Q: The target is an HNH domain-containing protein from the Patescibacteria group, and the binder is a nanobody.

Target: MPYKNKEDLYKAQKRHRLKVRKMLLEFLSTKECVDCGEKDPIVLDFDHINQKNKFKTVAQMLSGHYSWESVSKEINKCEIRCANCHRRKTYVQLNYFGKTK

Starting design: EVQLLESGGGEVQPGGSLRLSCAASGFTVSRRWMSWYRQAPGKQREWVSVIAPSGIYDYAESVKGRFTISRDNAKNTLYLQMSSLRAEDTAVYYCTSWEYYYDGGRPGPIYWGQGTLVTVKP

Here is the predicted structure of the unmutated complex.
Amino acid sequence: MPYKNKEDLYKAQKRHRLKVRKMLLEFLSTKECVDCGEKDPIVLDFDHINQKNKFKTVAQMLSGHYSWESVSKEINKCEIRCANCHRRKTYVQLNYFGKTK
Amino acid sequence: EVQLLESGGGEVQPGGSLRLSCAASGFTVSRRWMSWYRQAPGKQREWVSVIAPSGIYDYAESVKGRFTISRDNAKNTLYLQMSSLRAEDTAVYYCTSWEYYYDGGRPGPIYWGQGTLVTVKP
């Protein structure tokens, strides 16, 4: 049955968000940074391979009411990169200088 | 060498039940993200259910309370128990496996079975 009132809907949405976050943490537990091999899920980011096909950041989707399937489709557009490597990559991309080839 | 072989589809009256099976080879079902999808005639393929390696599961809203995903690790088989079937559940049902584990931090392929037809008579 669909939800009958706002309180039941709100509780169901909270349970759903928590379930999707738990699934995300499980997903990340087998992943590592593509650059340095960092495995701690706490510090792993989703770095979009191509900004043209980006819908939202995974973090933005976790704040919404998206299914795991929707989140996983977006994950599939990403590489896994730890926060440090992700920040270093972004700096190089924005400045485009100072890097030895 | 990953293979997914669905079975258990057929014709059923409204309100009836079916159990779909997906026999897997080339990998261990309990170590992968396993899903069911379906495609009705003339419609886009839609997600039905997922089970994570840990056993956490989720369902599309349209099937919650009627469908149950499960697996039998000894038989290396994924199941979809469908009950209270409706005409709108008529579709080809596909089993999938997501092999993200081997890529570490890169997207991996999604493997698909050939599908099994479920027809719910009007």
């Amino acid at each position: 049955m669909p939800y009958k009132n706002k309180e039941d809907l709100y509780k169901a949405q909270k349970r759903h968000r928590l379930k999707v976050r738990k699934m995300l943490l499980e997903f990340l537990s087998t992943k590592e940074c593509v650059d340095c091999g960092e495995k701690d899920p706490i510090v792993l980011d989703f770095d979009h391979i191509n900004q043209k096909n980006k819908f939202k950041t995974v973090a933005q989707m976790l704040s919404g009411h998206y299914s795991w399937e929707s989140v996983s489709k977006e994950i599939n557009k990403c590489e896994i990169r730890c926060a440090n490597c992700h920040r270093r990559k972004t700096y190089v991309q924005l400045n485009y200088f100072g890097k030895t080839k | 060498e990953v293979q997914l072989l669905e079975s258990g589809g057929g014709e059923v009256q409204p309100g009836g039940s079916l159990r779909l099976s997906c026999a897997a080879s080339g990998f261990t079902v309990s170590r992968r993200w396993m899903s069911w999808y379906r495609q009705a005639p003339g419609k886009q393929r839609e997600w039905v259910s997922v089970i994570a390696p840990s056993g956490i599961y989720d369902y599309a809203e349209s099937v919650k309370g009627r469908f149950t995903i499960s697996r039998d690790n000894a038989k290396n088989t994924l199941y979809l128990q469908m009950s209270s079937l409706r005409a709108e559940d008529t579709a080809v049902y596909y089993c999938t496996s997501w092999e993200y584990y081997y890529d570490g931090g890169r997207p991996g392929p999604i493997y698909w079975g050939q599908g099994t037809l479920v027809t719910v008579k009007p």

Numbering runs sequentially along each chain, not by an antibody scheme. How does this design sit?

A: Every structure and binding verdict here comes from computation, not measurement. The nanobody rests mainly on target helices. W33 in CDR1 lies against target M23, E26, F27 and W68. CDR2 makes polar contacts with target K19 and E26, while framework Y37 and W47 meet target E69. CDR3 covers target F27 and reaches the strand from C78 to I80.

Q: Binder G105 makes a backbone hydrogen bond with target I80, and G108 grazes target N76. Is G105E+G108D beneficial, detrimental or neutral?

A: Strongly detrimental, by prediction. No reliable bound arrangement emerges. Two added acids may crowd the loop or repel nearby target E32 and E79.

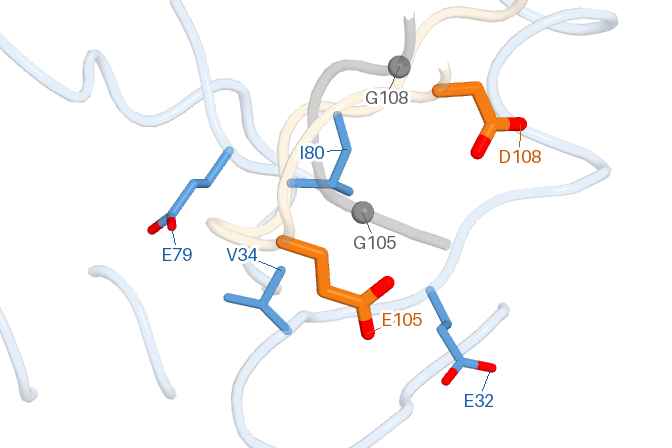
G105E+G108D is shown near target E32, E79 and I80, with old side chains gray, new ones orange and target residues blue. Throughout, dashed lines are the polar contacts of just the one model drawn; the text follows the consensus of the predictions, so the two can differ.

Q: Binder P107 nestles against target I49, N76 and C78. Is P107F worth pursuing?

A: No, it is predicted to bind worse. Its contacts are uncertain, but phenylalanine may be too bulky here, and it lacks proline's restraint on the backbone.

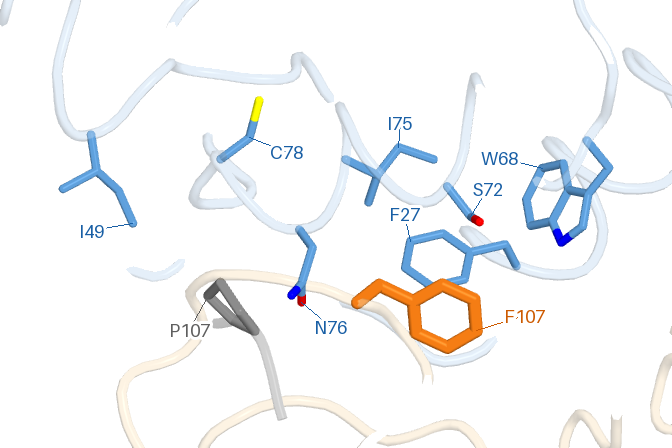
P107F is shown with target I49, N76 and C78.

Q: Binder W33, W98 and Y100 surround target F27, and Y100 also hydrogen-bonds to the backbone of target C78. Is W33F+W98R+Y100P favourable?

A: No, the prediction is unfavourable, with no dependable placement. Removing two aromatic rings from CDR3 plausibly uncovers the hydrophobic patch, though the three mutations cannot be judged separately.

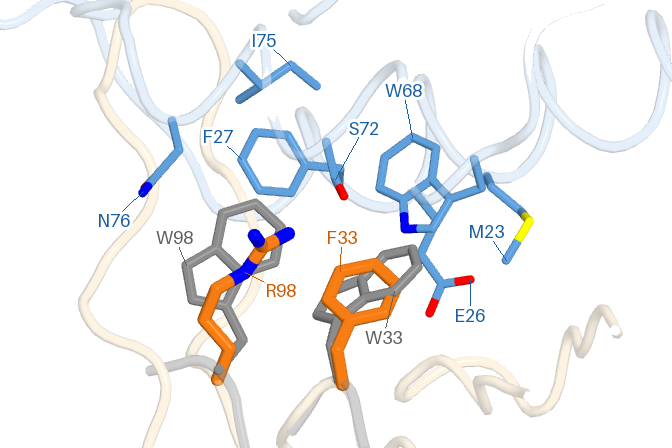
W33F and W98R are shown with target M23, F27, W68 and S72.

Q: Binder P53 brushes target E26, I56 rests on target K22 and M23, and R106 forms a salt bridge with target E79. What does P53M+I56L+R106Y do to binding?

A: It greatly weakens predicted binding and leaves the interface unresolved. Tyrosine cannot keep the salt bridge, and the other two mutations may reshape CDR2.

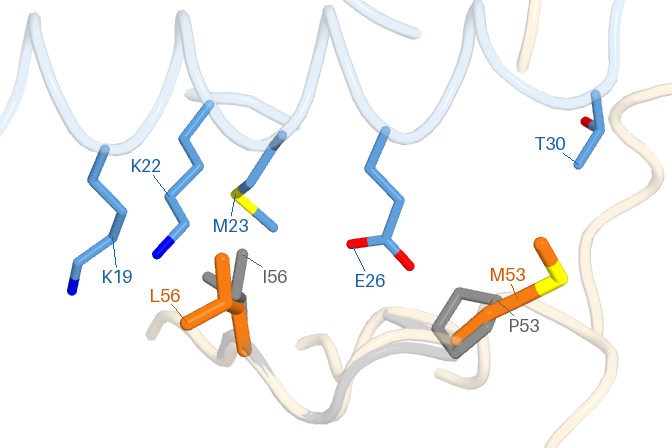
P53M and I56L are shown with target K22, M23 and E26.

Q: Binder G104 lightly touches target K31 and E32, while G105 and P107 meet the target strand. Does G104W+G105H+P107N improve binding, or is it a liability?

A: It is a predicted liability, and no new contacts can be trusted. Glycine and proline often support tight turns, so replacing all three may distort this stretch.

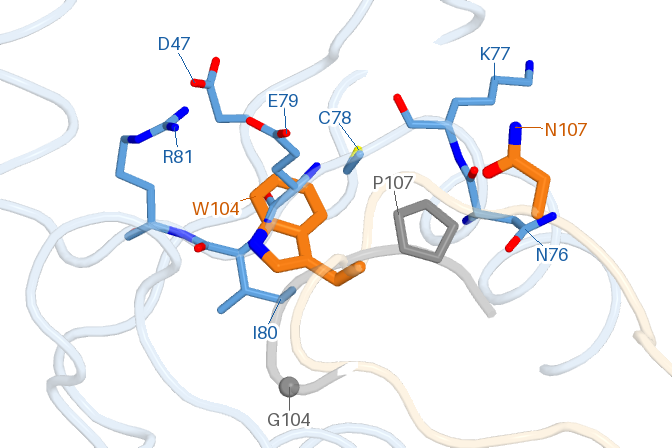
G104W and P107N are shown with target N76, C78, E79 and I80.

Q: Binder V50 touches target W68, while W98 and Y100 lie against target F27 and the helix carrying I75. Which label fits V50L+W98M+Y100W: beneficial, detrimental or neutral?

A: Detrimental, with a large predicted loss and no settled complex. All three positions stay hydrophobic, which suggests that shape matters as well as greasiness.

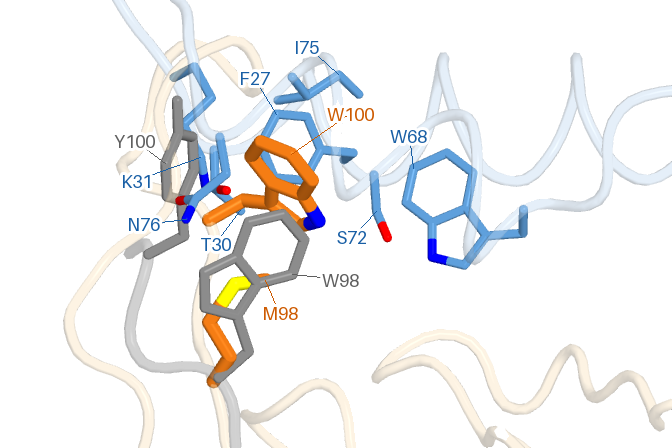
W98M and Y100W are shown with target F27, K31, S72 and I75.

Q: Binder P109 has no lasting contact with the target. Is P109K worth pursuing?

A: Not alone: it is expected to bind far worse, and its placement is uncertain. Direct contacts do not explain this. Proline may help hold this version of CDR3 in shape.

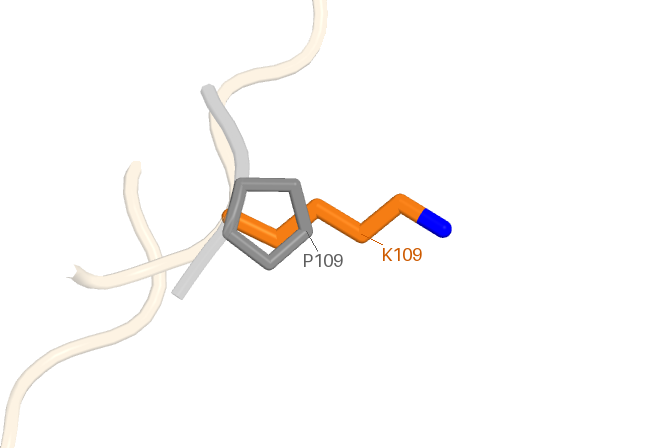
P109K is shown with no target residue close enough to draw.

Q: Binder I56 lies on target K22 and M23, and R106 pairs with target E79. Is I56L+R106L a favourable change?

A: No, it is computed to be highly unfavourable, without a credible bound structure. Losing the charge pair is again a plausible cause, but both variants containing I56L also replace R106, so the blame cannot be divided.

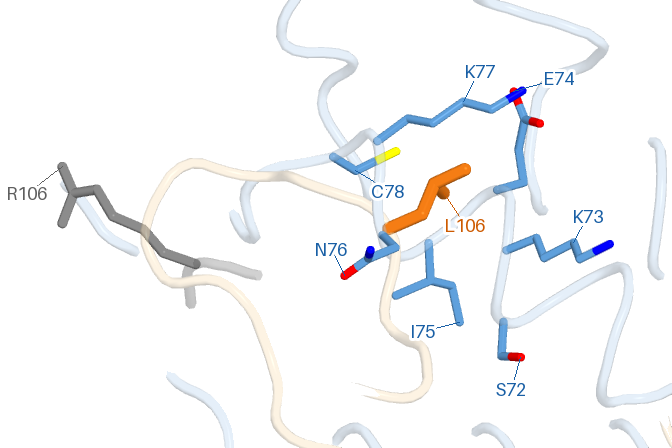
R106L is shown with target residues S72 through C78.

Q: Binder W33 covers target M23, E26, F27 and W68, and R106 has that salt bridge. What does W33L+R106Y do?

A: It sharply weakens modelled binding, leaving no clear interface. The pair gives up a broad aromatic face and a positive charge, and either loss could matter.

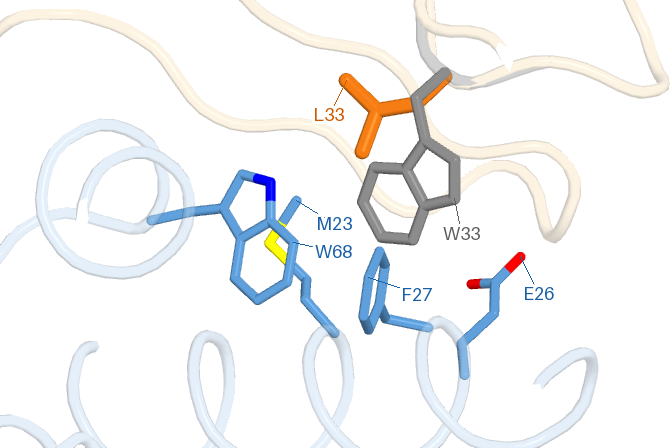
W33L is shown with target M23, E26, F27 and W68.

Q: Binder Y100 touches target F27, K31 and I75 and bonds to the C78 backbone, while P109 has no steady partner. Is Y100T+P109K an improvement or a liability?

A: It improves predicted binding and replaces the start as the best design so far. T100 still touches target F27, and its backbone hydrogen-bonds to target K31. K109 makes no lasting contact. Since P109K alone fares so poorly, Y100T makes the difference in this background, perhaps because a smaller side chain lets the loop settle differently. Whether K109 adds anything is unknown.

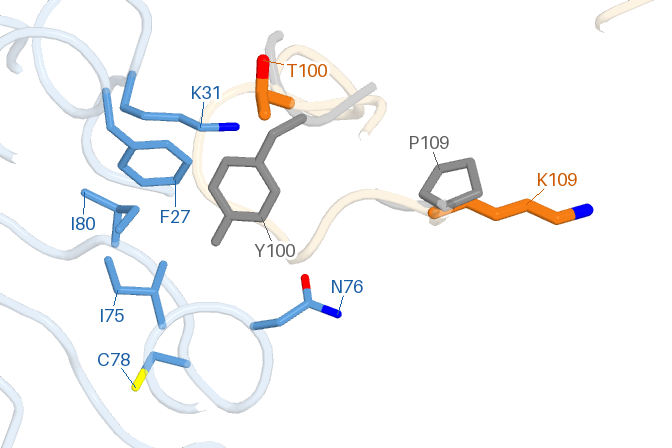
Y100T+P109K is shown with target F27, K31, I75 and C78.

Q: With that pair carried forward, consider binder A52, which just reaches target E26. Is A52G beneficial, detrimental or neutral?

A: Severely detrimental in the prediction, with no reliable placement. So faint a contact hardly explains it. Glycine may loosen the CDR2 turn that presents binder S54 to target E26.

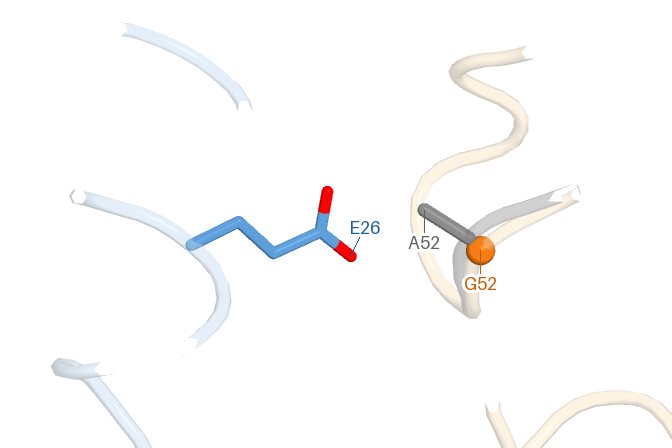
A52G is shown beside target E26.

Q: Binder D103 has no consistent target partner. Is D103G worth pursuing?

A: Yes, it is predicted to bind better, and it joins the best design so far. G103 forms a backbone-to-backbone hydrogen bond with target T30. Glycine's flexibility may allow that approach, and removing an acid near target E32 may also help.

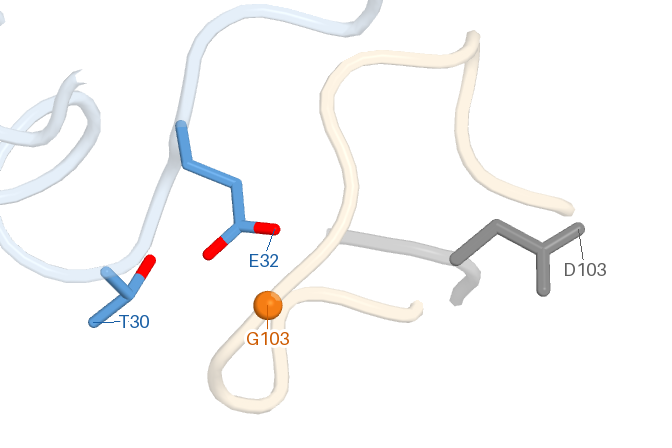
D103G is shown with target T30 and E32.

Q: Binder D58 lies against target K19 in a salt bridge, and Y102 leans on target T30. Is D58L+Y102N favourable?

A: No, it is predicted to be very unfavourable, and its contacts cannot be assigned. Leucine offers the target lysine no opposite charge, a likely cost, although Y102N may contribute.

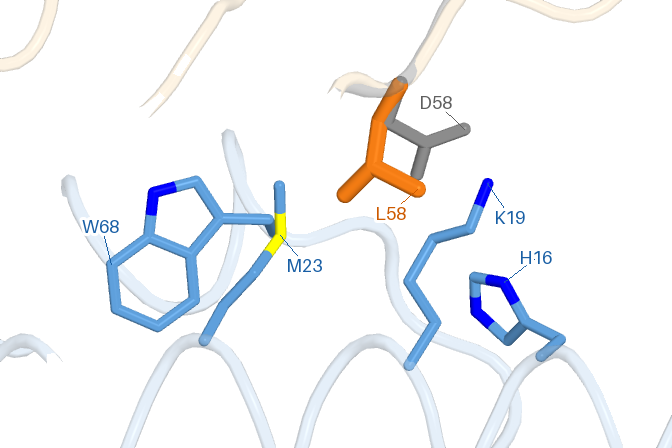
D58L is shown with target H16, K19, M23 and W68.

Q: Binder T100 sits against target F27. What does T100I do to binding?

A: It greatly weakens predicted binding, with no trustworthy arrangement. Isoleucine keeps threonine's branching but replaces its hydroxyl with an ethyl group, so this loop may need the smaller size, the polarity or both.

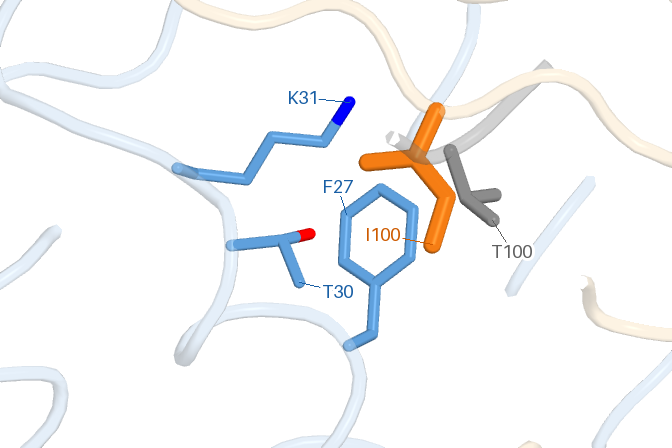
T100I is shown with target F27, T30 and K31.

Q: Binder W33 covers the patch around target F27, I56 touches target K22 and M23, and Y102 meets target T30. Does W33F+I56T+Y102G improve binding, or is it a liability?

A: It improves computed binding, and all three enter the best design so far. F33 keeps target M23, E26, F27 and W68 as partners, T56 touches target K19 and M23, and G102 has no steady contact. Binder T100 gains packing and a hydrogen bond with target T30. Binder W98 gains target W68 but loses its packing and hydrogen bond with N76, and binder Y37 loses its hydrogen bond to target E69. Smaller side chains may let the interface reseat, but no single mutation can take the credit.

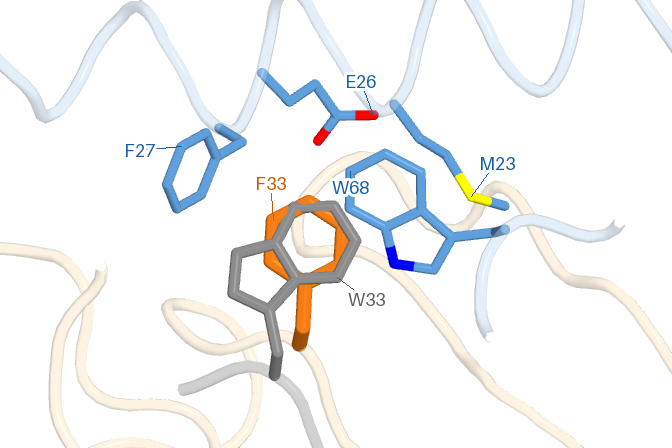
W33F is shown with target M23, E26, F27 and W68.

Q: Binder F33 now covers that patch, and T100 engages target F27, T30 and K31. Is F33L+T100F beneficial, detrimental or neutral?

A: Detrimental by a wide predicted margin, with no convincing complex. Leucine may cover the patch less well than a ring, while phenylalanine at 100 adds bulk and removes the hydroxyl. Their effects are not separated.

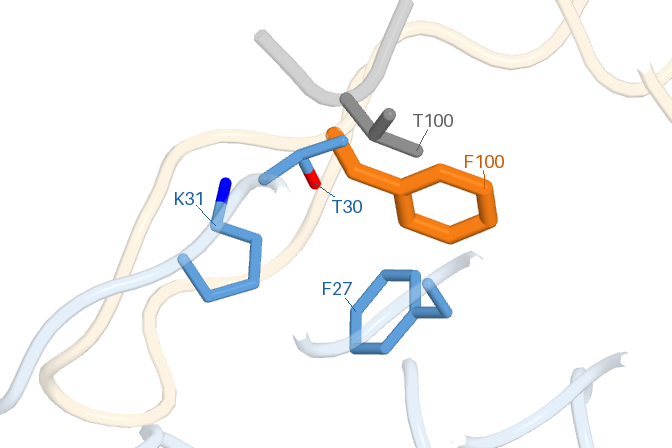
T100F is shown with target F27, T30 and K31.

Q: Which design is best overall?

A: The one carrying W33F+I56T+Y100T+Y102G+D103G+P109K. It is predicted to bind far better than the start, with a confidently modelled interface.

Its sequence: EVQLLESGGGEVQPGGSLRLSCAASGFTVSRRFMSWYRQAPGKQREWVSVIAPSGTYDYAESVKGRFTISRDNAKNTLYLQMSSLRAEDTAVYYCTSWETYGGGGRPGKIYWGQGTLVTVKP

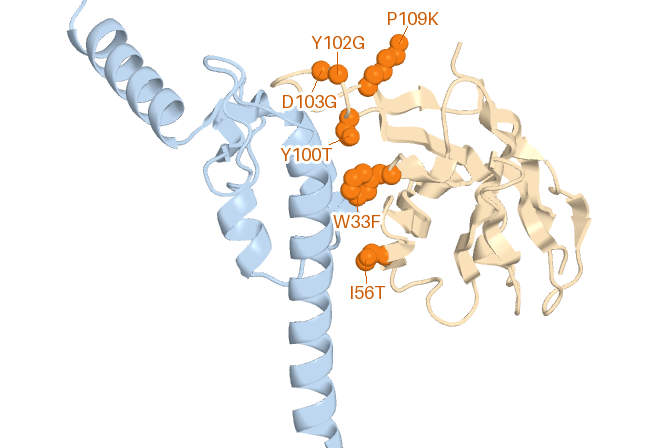
The whole final complex shows the target in pale blue, the binder in pale orange and side chains that differ from the start as orange spheres.

Q: What does this target want from a binder?

A: The predictions favour aromatic cover over target M23, F27 and W68, supplied by binder F33 and W98 with the smaller, hydrophobic V50 alongside. Around that core they favour complementary polar groups: binder D58 against target K19, R106 against target E79, and S54 hydrogen-bonding to target E26. The case for the aromatics and salt bridges rests on modelled contacts and combined mutations.

In CDR3, they favour small, polar threonine at 100, seen only alongside K109, followed by a glycine-rich stretch. There the backbones of binder G104 and G105 bond to target E32, G105 also bonds to target I80, and P107 fits against target I75 and N76.

They disfavour isoleucine at binder position 100, phenylalanine at 107 and glycine at 52, as well as combinations that put leucine at 33, remove either salt bridge, or add bulky or acidic side chains at 104, 105 or 108. Even residues with little or no target contact can shift predicted binding sharply, probably by shaping the loops.